The target is a hemerythrin-like domain-containing protein from Neisseriaceae.

Target sequence: MKPLKRHPTLVPLSQEHHHTLALCTRILREPNANHQTDITAHFIDLEKHFLKEETLFAPLWDKLPDATLRQRFEHEHATLRQLFREAQFDDAQWNQTFATLLRDHARFEERELFEALAKYALPPIQAA

Starting nanobody (VHH) binder, numbered sequentially along the chain: QLQLVESGGGLVQAGGSLRLSCTASGRPFYMGWFRQGPGKEREFVARILVGTGAPYYADSVKGRFTISRDNAKNTLYLQMNSLKSEDTAVYYCAAQKSSAGAGEDYIDSWGKGTRVTVSS

Predicted structure:
């Protein structure tokens, strides 16, 4: 692993993404299996994760030069909530759709959104 | 890369109905419709999440238009009811292969368009 470059404010959110990505991997390996227990338990934590991000990022969006980051963030949160509300845990197409979007959303945040927030919107890391 | 073939456009009187079809050569993550009216920029109309059938609509068409998909025929539909002169446009079928983002910048494939004219 390369040295950590994540802004301290974002580190807890990044750590939560590890568990999310692990779940997505399990679902995508066995899309015909019923993952209801794992998904339901994870979604309780995921909803708290979404609320933390939405609260934290609300005053920061206007500081980002790329408005498409906010648009993607809000769209994918809404779509994931819709997918869970309409869950079909025995349906391979639903499992593949949910896990693909959730994985790609976590990757988007790690690779693009969090980097932009650290660069343009969050306070510099303090010497201490 | 996906081939998208629209059909169903035509001339219709205000208040009338029309159904557009779009046949796709593959299976994208999202399919949807955009439209471009005379002298206007192309705008979003509706999208569907292919894996689940979940729809999403622009405010201007909500309640009047219905997007749906026939999985067996790999065909996207747009049922347009209560048509207004403002709905006059070339309607484009659109597909997005990845789950990444929403909006025109993420569209991978476009149809050639089908013209809808709503007469007053």
């Amino acid at each position: 692993m390369k040295p950590l470059k994540r802004h301290p404010t974002l580190v807890p959110l990044s750590q939560e993404h590890h568990h999310t990505l692990a779940l997505c991997t399990r679902i995508l390996r066995e899309p015909n299996a019923n993952h209801q227990t794992d998904i339901t338990a994870h979604f309780i934590d995921l909803e708290k994760h979404f609320l933390k991000e939405e609260t934290l990022f609300a005053p920061l969006w206007d500081k980002l030069p790329d408005a498409t980051l906010r648009q993607r963030f809000e769209h994918e949160h809404a779509t994931l909530r819709q997918l869970f509300r309409e869950a079909q845990f025995d349906d391979a197409q639903w499992n593949q759709t949910f896990a693909t979007l959730l994985r790609d959303h976590a990757r988007f945040e790690e690779r693009e959104l969090f980097e932009a927030l650290a660069k343009y919107a969050l306070p510099p890391i303090q010497a201490a | 890369q996906l081939q998208l073939v629209e059909s169903g456009g035509g001339l219709v009187q205000a208040g009338g109905s029309l159904r557009l079809s779009c046949t796709a050569s593959g299976r994208p993550f999202y399919m949807g419709w955009f439209r471009q009216g005379p002298g206007k920029e192309r705008e979003f109309v509706a999208r569907i999440l292919v894996g689940t059938g979940a729809p999403y609509y622009a405010d201007s068409v909500k309640g009047r238009f219905t997007i749906s998909r026939d999985n067996a025929k790999n065909t996207l539909y747009l049922q347009m009811n209560s048509l207004k002169s403002e709905d006059t446009a070339v309607y484009y079928c659109a597909a997005q292969k990845s789950s990444a983002g929403a909006g025109e910048d993420y569209i991978d494939s476009w149809g050639k368009g089908t013209r809808v004219t709503v007469s007053s």

All structures and changes in binding described here are computed predictions, not measurements.

The first design makes the replacement S99P in the binder. The original serine rests against the target's L101 and hydrogen-bonds to its D104. Introducing S99P into the binder decreases its predicted affinity for the target, so the starting sequence remains the running best. The variant cannot be placed reliably on the target. Proline has no hydroxyl to offer an aspartate and also restricts the backbone, and either could account for the loss.

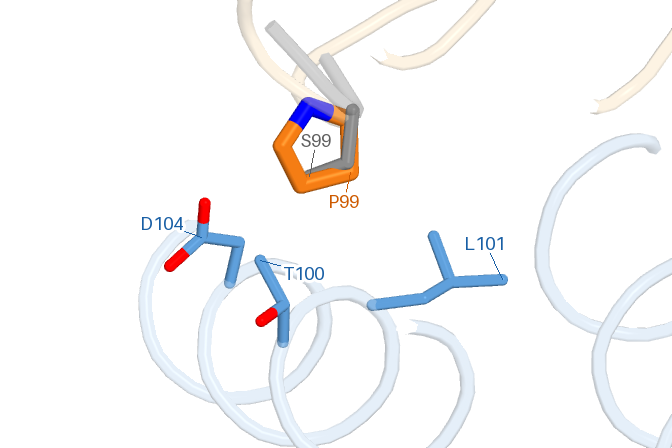
S99P beside target residues T100, L101 and D104, with the old side chain in gray, the new one in orange and the target's residues in blue. The close-ups each come from a single predicted structure, whose polar contacts are dashed; only those that persist from model to model count as bonds in the text.

Design 2 carries A54V, at an alanine that only grazes the target's Q82 and E86. The A54V form of the binder is predicted to grip the target less tightly and is set aside. No dependable structure of the complex emerges. Perhaps valine's extra methyl groups are a poor match for these polar neighbours.

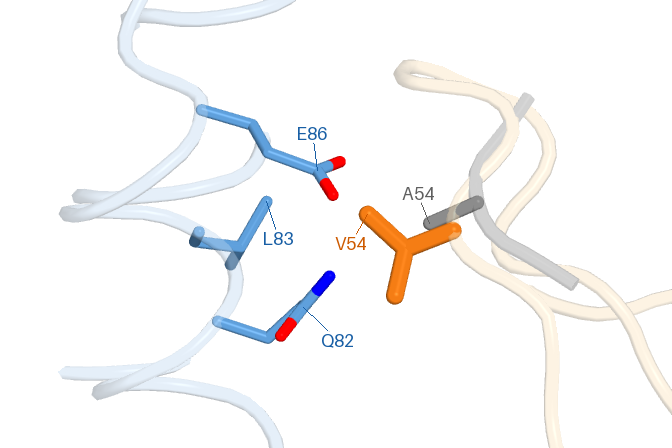
A54V with target residues Q82, L83 and E86.

Design 3 makes the replacement L49V, where the binder's leucine lies against the target's T79 and L83. What L49V does to predicted binding is strengthen it, and this design becomes the running best. The valine only brushes the target's T79 and T97, while the binder's A54 now settles against target Q82. A shorter side chain may let the neighbouring loop sit better on the helix, so giving up contact at one position can benefit the whole.

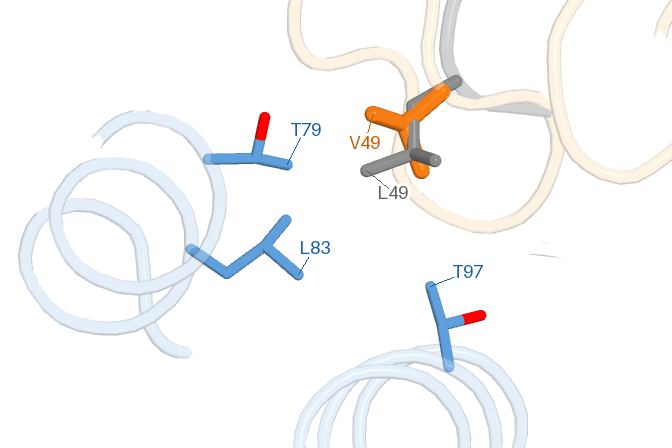
L49V with target residues T79, L83 and T97.

Design 4 adds S99P to the binder that now carries L49V. The serine still touches the target's L101 and hydrogen-bonds to its D104. For this variant, the computed strength of binding shrinks sharply. There is no trustworthy pose to inspect, but the missing hydroxyl and the constrained backbone are again the likely causes.

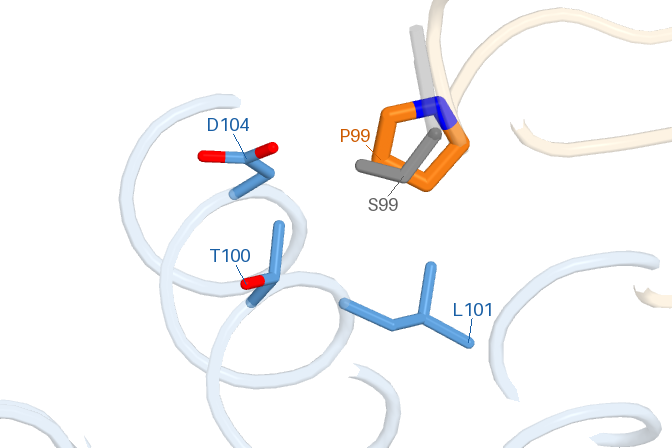
S99P laid onto the earlier design's pose, near target residues T100, L101 and D104.

Design 5 tries A54K, at the alanine that now rests on the target's Q82. Upon this replacement, the complex is predicted to form far less readily. The lysine's contacts are uncertain, although a long, charged side chain may be hard to accommodate where a methyl group already reaches the helix.

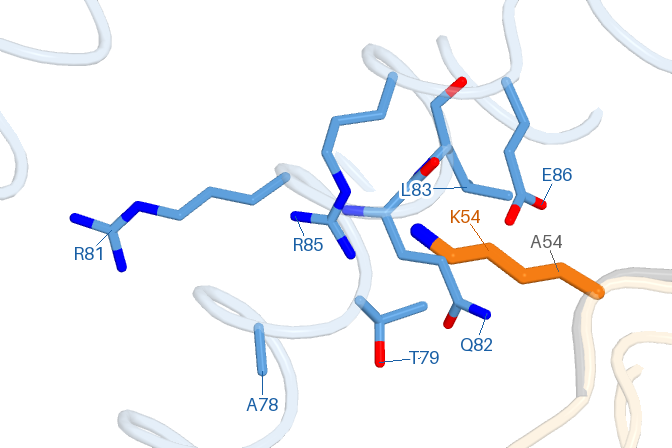
A54K laid onto the earlier design's pose, among target residues including T79, Q82, L83, R85 and E86.

Design 6 combines Y30F and S99P. In the running best, the tyrosine leans on the target's H75, and the serine meets its L101 and D104. Introducing the pair into the binder greatly decreases its predicted affinity, and no clear binding arrangement is found. Since S99P alone is very costly in this background, the result says little about Y30F.

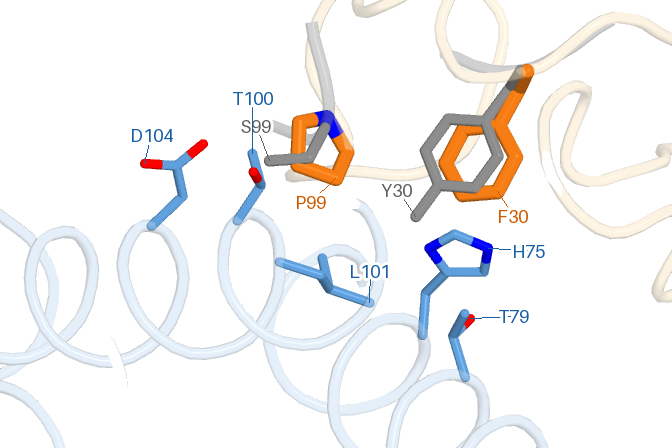
Y30F and S99P laid onto the earlier design's pose, with target residues H75, T79, T100, L101 and D104.

Design 7 pairs F29Y with R47G. The binder's F29 lies across the target's T97 and T100, while its R47 hydrogen-bonds to the target's T79 and Q82. This form of the binder is expected to grip the target far less tightly, and its position on the target is unresolved. Glycine cannot make the arginine's side-chain bonds, and tyrosine adds a polar group to a packed ring, but this design cannot separate the two effects.

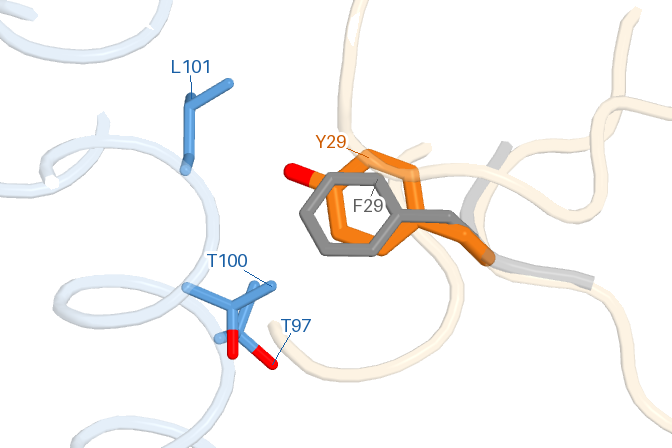
F29Y laid onto the earlier design's pose, with target residues T97, T100 and L101.

Design 8 takes F29Y alone, changing the ring that covers the target's T97 and T100. What F29Y does to modelled binding is weaken it severely. No reliable pose results, but the only chemical difference is a hydroxyl, which probably lacks room or becomes buried without a partner. This replacement could explain the previous outcome by itself, leaving the effect of R47G unknown.

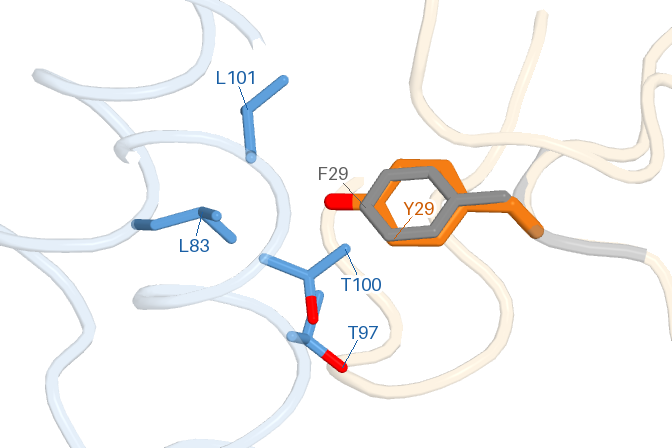
F29Y laid onto the earlier design's pose, with target residues L83, T97, T100 and L101.

Design 9 applies S99N to the serine that contacts the target's L101 and hydrogen-bonds to its D104. For the S99N variant, the predicted strength of binding shrinks greatly, and the new contacts cannot be assigned. Asparagine can donate hydrogen bonds too, so polarity alone seems insufficient. Taken with proline, it suggests that this site needs a small side chain with a precisely placed donor.

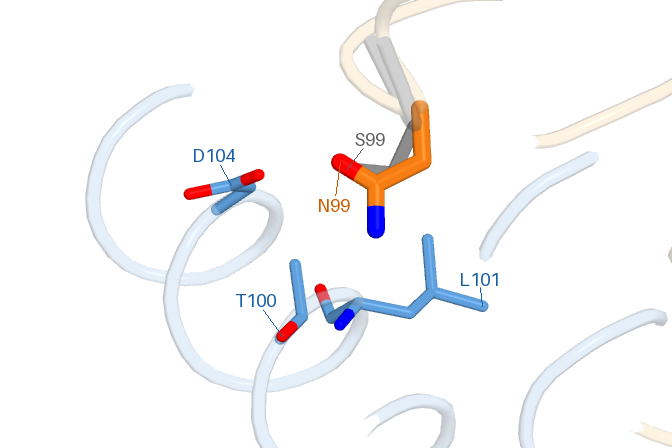
S99N laid onto the earlier design's pose, with target residues T100, L101 and D104.

Design 10 introduces A102K, where the binder's alanine sits against the target's H75. Upon A102K, the modelled complex forms much less readily and has no well-defined arrangement. One plausible reason is that lysine brings a positive charge close to the target's R72.

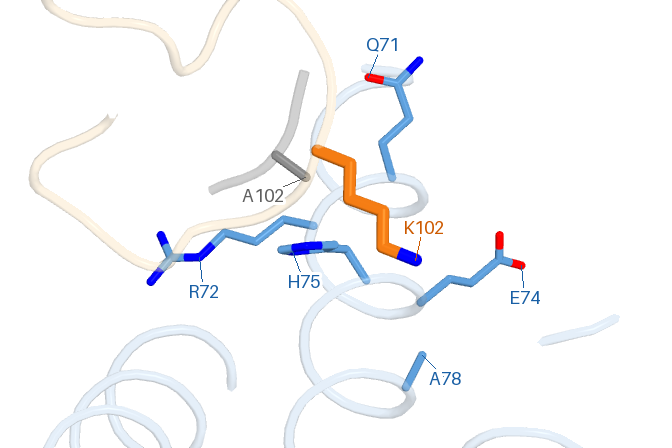
A102K laid onto the earlier design's pose, with target residues Q71, R72, E74, H75 and A78.

Design 11 makes the replacement G51S, at a glycine in light contact with the target's Q93, W94 and T97. Introducing G51S into the binder steeply decreases its computed affinity. The variant has no dependable pose, and such faint original contacts do not explain so large a loss. The loop may need glycine's backbone freedom, or there may be no space for a side chain.

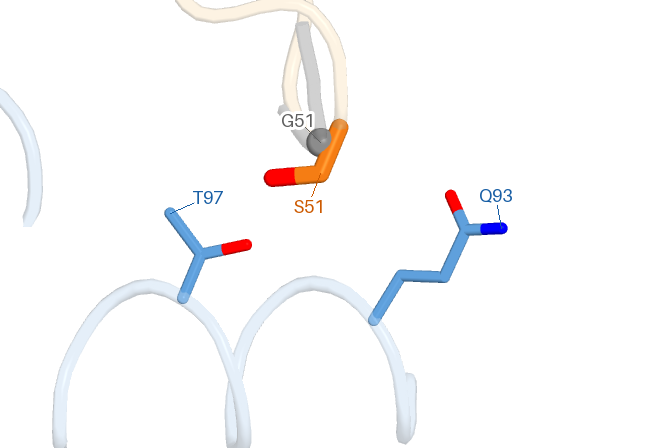
G51S laid onto the earlier design's pose, with target residues Q93 and T97.

Design 12 brings A100S and A102L together. The binder's A100 touches the target's R72, and its A102 touches target H75. This form of the binder is predicted to grip the target more tightly, and both replacements join L49V in the running best.

S100 makes a hydrogen bond with target R72 through backbone atoms, L102 spans the target's R72 and H75, and the binder's Y56 comes to rest on the target's H75 and A78. In exchange, binder T52 loses its packing against target W94, and the backbone hydrogen bonds from binder P55 to target Q82 and from binder G101 to target E76 disappear. Unlike lysine, leucine may cover the arginine's hydrocarbon stem and the histidine ring without charge repulsion. Neither replacement is tested alone, however, so the gain belongs to the pair.

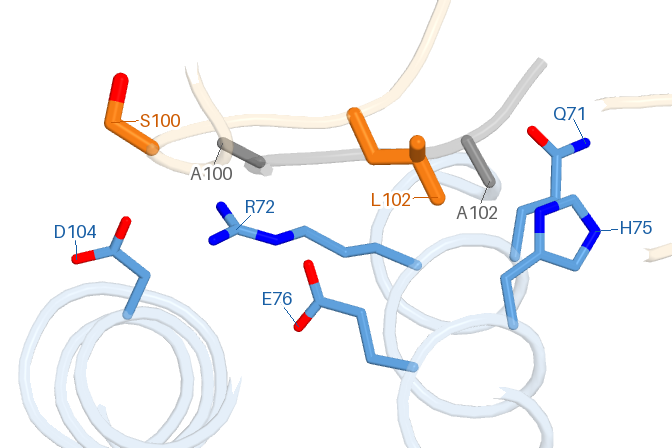
A100S and A102L with target residues Q71, R72, H75, E76 and D104.

Design 13 tries A54T, at the alanine still lying against the target's Q82. What A54T does to predicted binding is strengthen it, so it is carried into the running best. The threonine reaches both Q82 and L83 of the target, and binder T52 regains its contact with target W94. Threonine is much shorter than lysine and resembles valine with one methyl exchanged for a hydroxyl, which may suit this partly polar, partly hydrophobic spot. Valine was tried in the starting sequence, though, so the intervening replacements may also contribute to the difference.

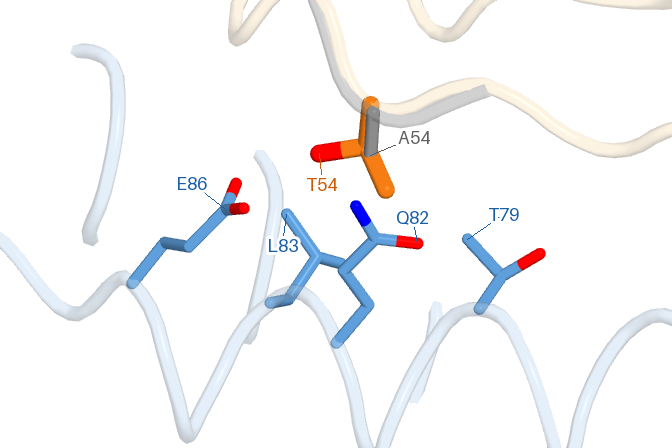
A54T with target residues T79, Q82, L83 and E86.

Design 14 takes Y30F on its own, at the tyrosine resting on the target's H75. For the Y30F variant, the expected strength of binding shrinks drastically, and the binder's placement becomes uncertain. The hydroxyl therefore appears important. Y30 hydrogen-bonds to target H75 in the starting design but shows only packing in the running best, so its present contacts do not fully explain the loss.

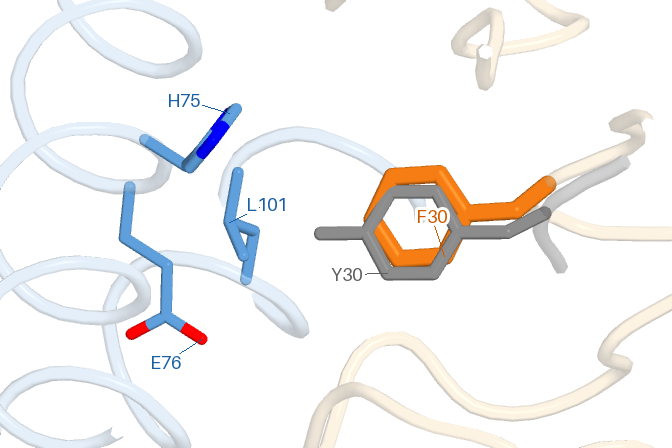
Y30F with target residues H75, E76 and L101.

Design 15 carries P55T, at a proline that now just skims the target's Q82. Upon P55T, the complex is predicted to form far less readily. No firm structure is obtained, and that marginal contact offers little explanation. Proline may instead hold the loop in a shape that presents the binder's T54 and Y56 to the target.

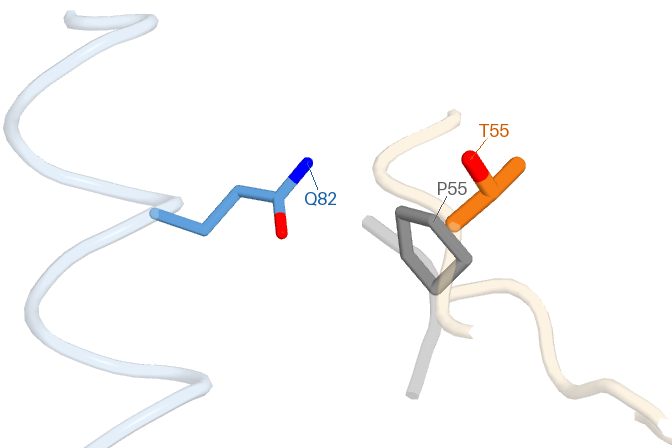
P55T with target residue Q82.

Design 16 makes the replacement R27K. This arginine hydrogen-bonds to the target's Q93 in the starting design but has only a glancing contact with it in the running best. Introducing R27K into the binder leaves its predicted affinity about unchanged, and the running best keeps its arginine. The lysine finds no lasting partner on the target, and binder Y30 loses its packing against target H75. Position 27 probably lies at the rim, where either positive residue serves.

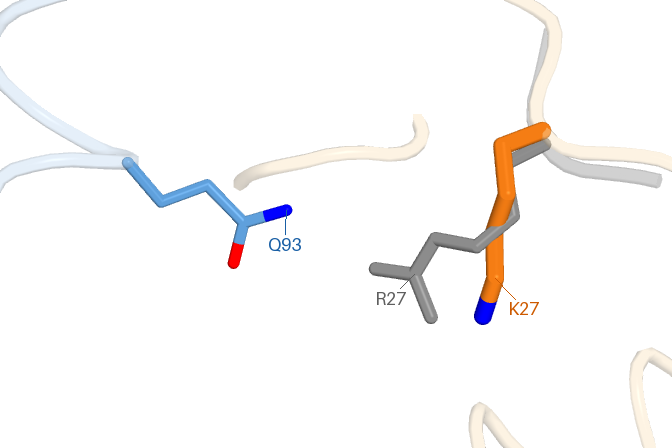
R27K with target residue Q93.

Design 17 applies Y30R to the tyrosine that sits against the target's H75 in the running best. The Y30R form of the binder is predicted to grip the target much less tightly, with no reliable view of its contacts. Arginine can donate hydrogen bonds, but it is flexible and charged. Together with Y30F, this suggests that the position needs both the aromatic ring and its hydroxyl.

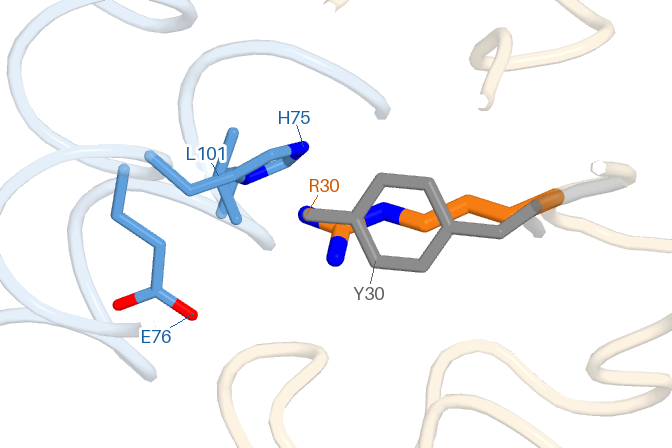
Y30R laid onto the earlier design's pose, with target residues H75, E76 and L101.

Design 18 combines Y30W and T52N. The tyrosine contacts the target's H75, while the threonine nestles among its L83, W94 and T97. What the pair does to computed binding is weaken it greatly, leaving no convincing pose. Tryptophan is bulkier than tyrosine and lacks its hydroxyl, and asparagine gives up threonine's methyl group in a largely hydrophobic patch. Either or both could be responsible.

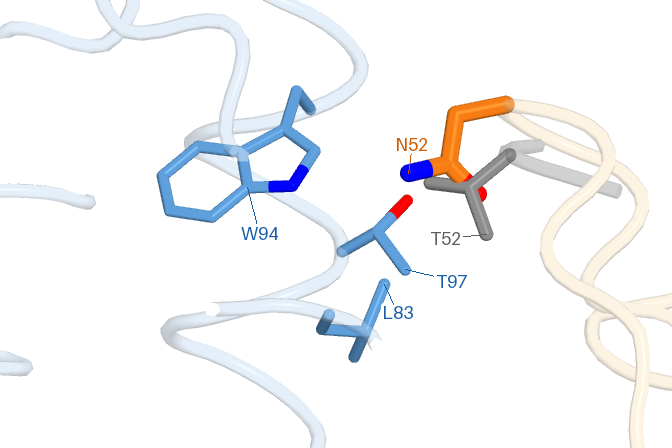
T52N with target residues L83, W94 and T97.

The best of the series is design 13, which carries L49V, A54T, A100S and A102L. It is predicted to bind far better than the starting design, and its interface is modelled with confidence.

Its sequence is: QLQLVESGGGLVQAGGSLRLSCTASGRPFYMGWFRQGPGKEREFVARIVVGTGTPYYADSVKGRFTISRDNAKNTLYLQMNSLKSEDTAVYYCAAQKSSSGLGEDYIDSWGKGTRVTVSS

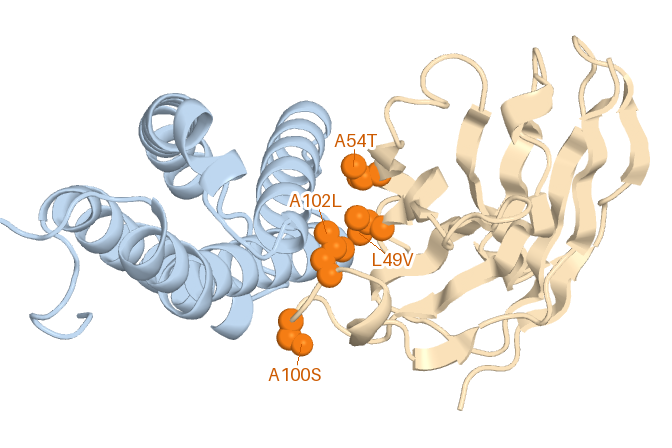
The whole final complex, with the target in pale blue, the binder in pale orange and the side chains that differ from the start as orange spheres.

Against this target, the predictions favor a binder that covers a helical surface with closely fitted, mostly uncharged side chains. Around the target's H75, the binder's Y30, Y56 and L102 provide packing, and its R47 provides a hydrogen bond. Tyrosine is preferred at position 30 over phenylalanine or arginine. Beside the target's R72, the favored combination is serine at binder position 100 with leucine at 102.

Along the target's Q82, L83, W94 and T97, the predictions favor compact, branched residues: threonines at binder positions 52 and 54, with valine in place of leucine at 49. The target's T97, T100 and L101 suit the plain phenyl ring of binder F29, and its D104 suits the small hydrogen-bond donor S99.

The changes to avoid, by these predictions, are lysine at binder position 54 or 102, an added hydroxyl at 29, a missing one at 30, and proline or asparagine at 99. Valine at 54 is also disfavored, at least in the starting sequence. The binder's G51 and P55 are best kept even though they scarcely touch the target, probably because they shape the loop that carries their neighbours onto it.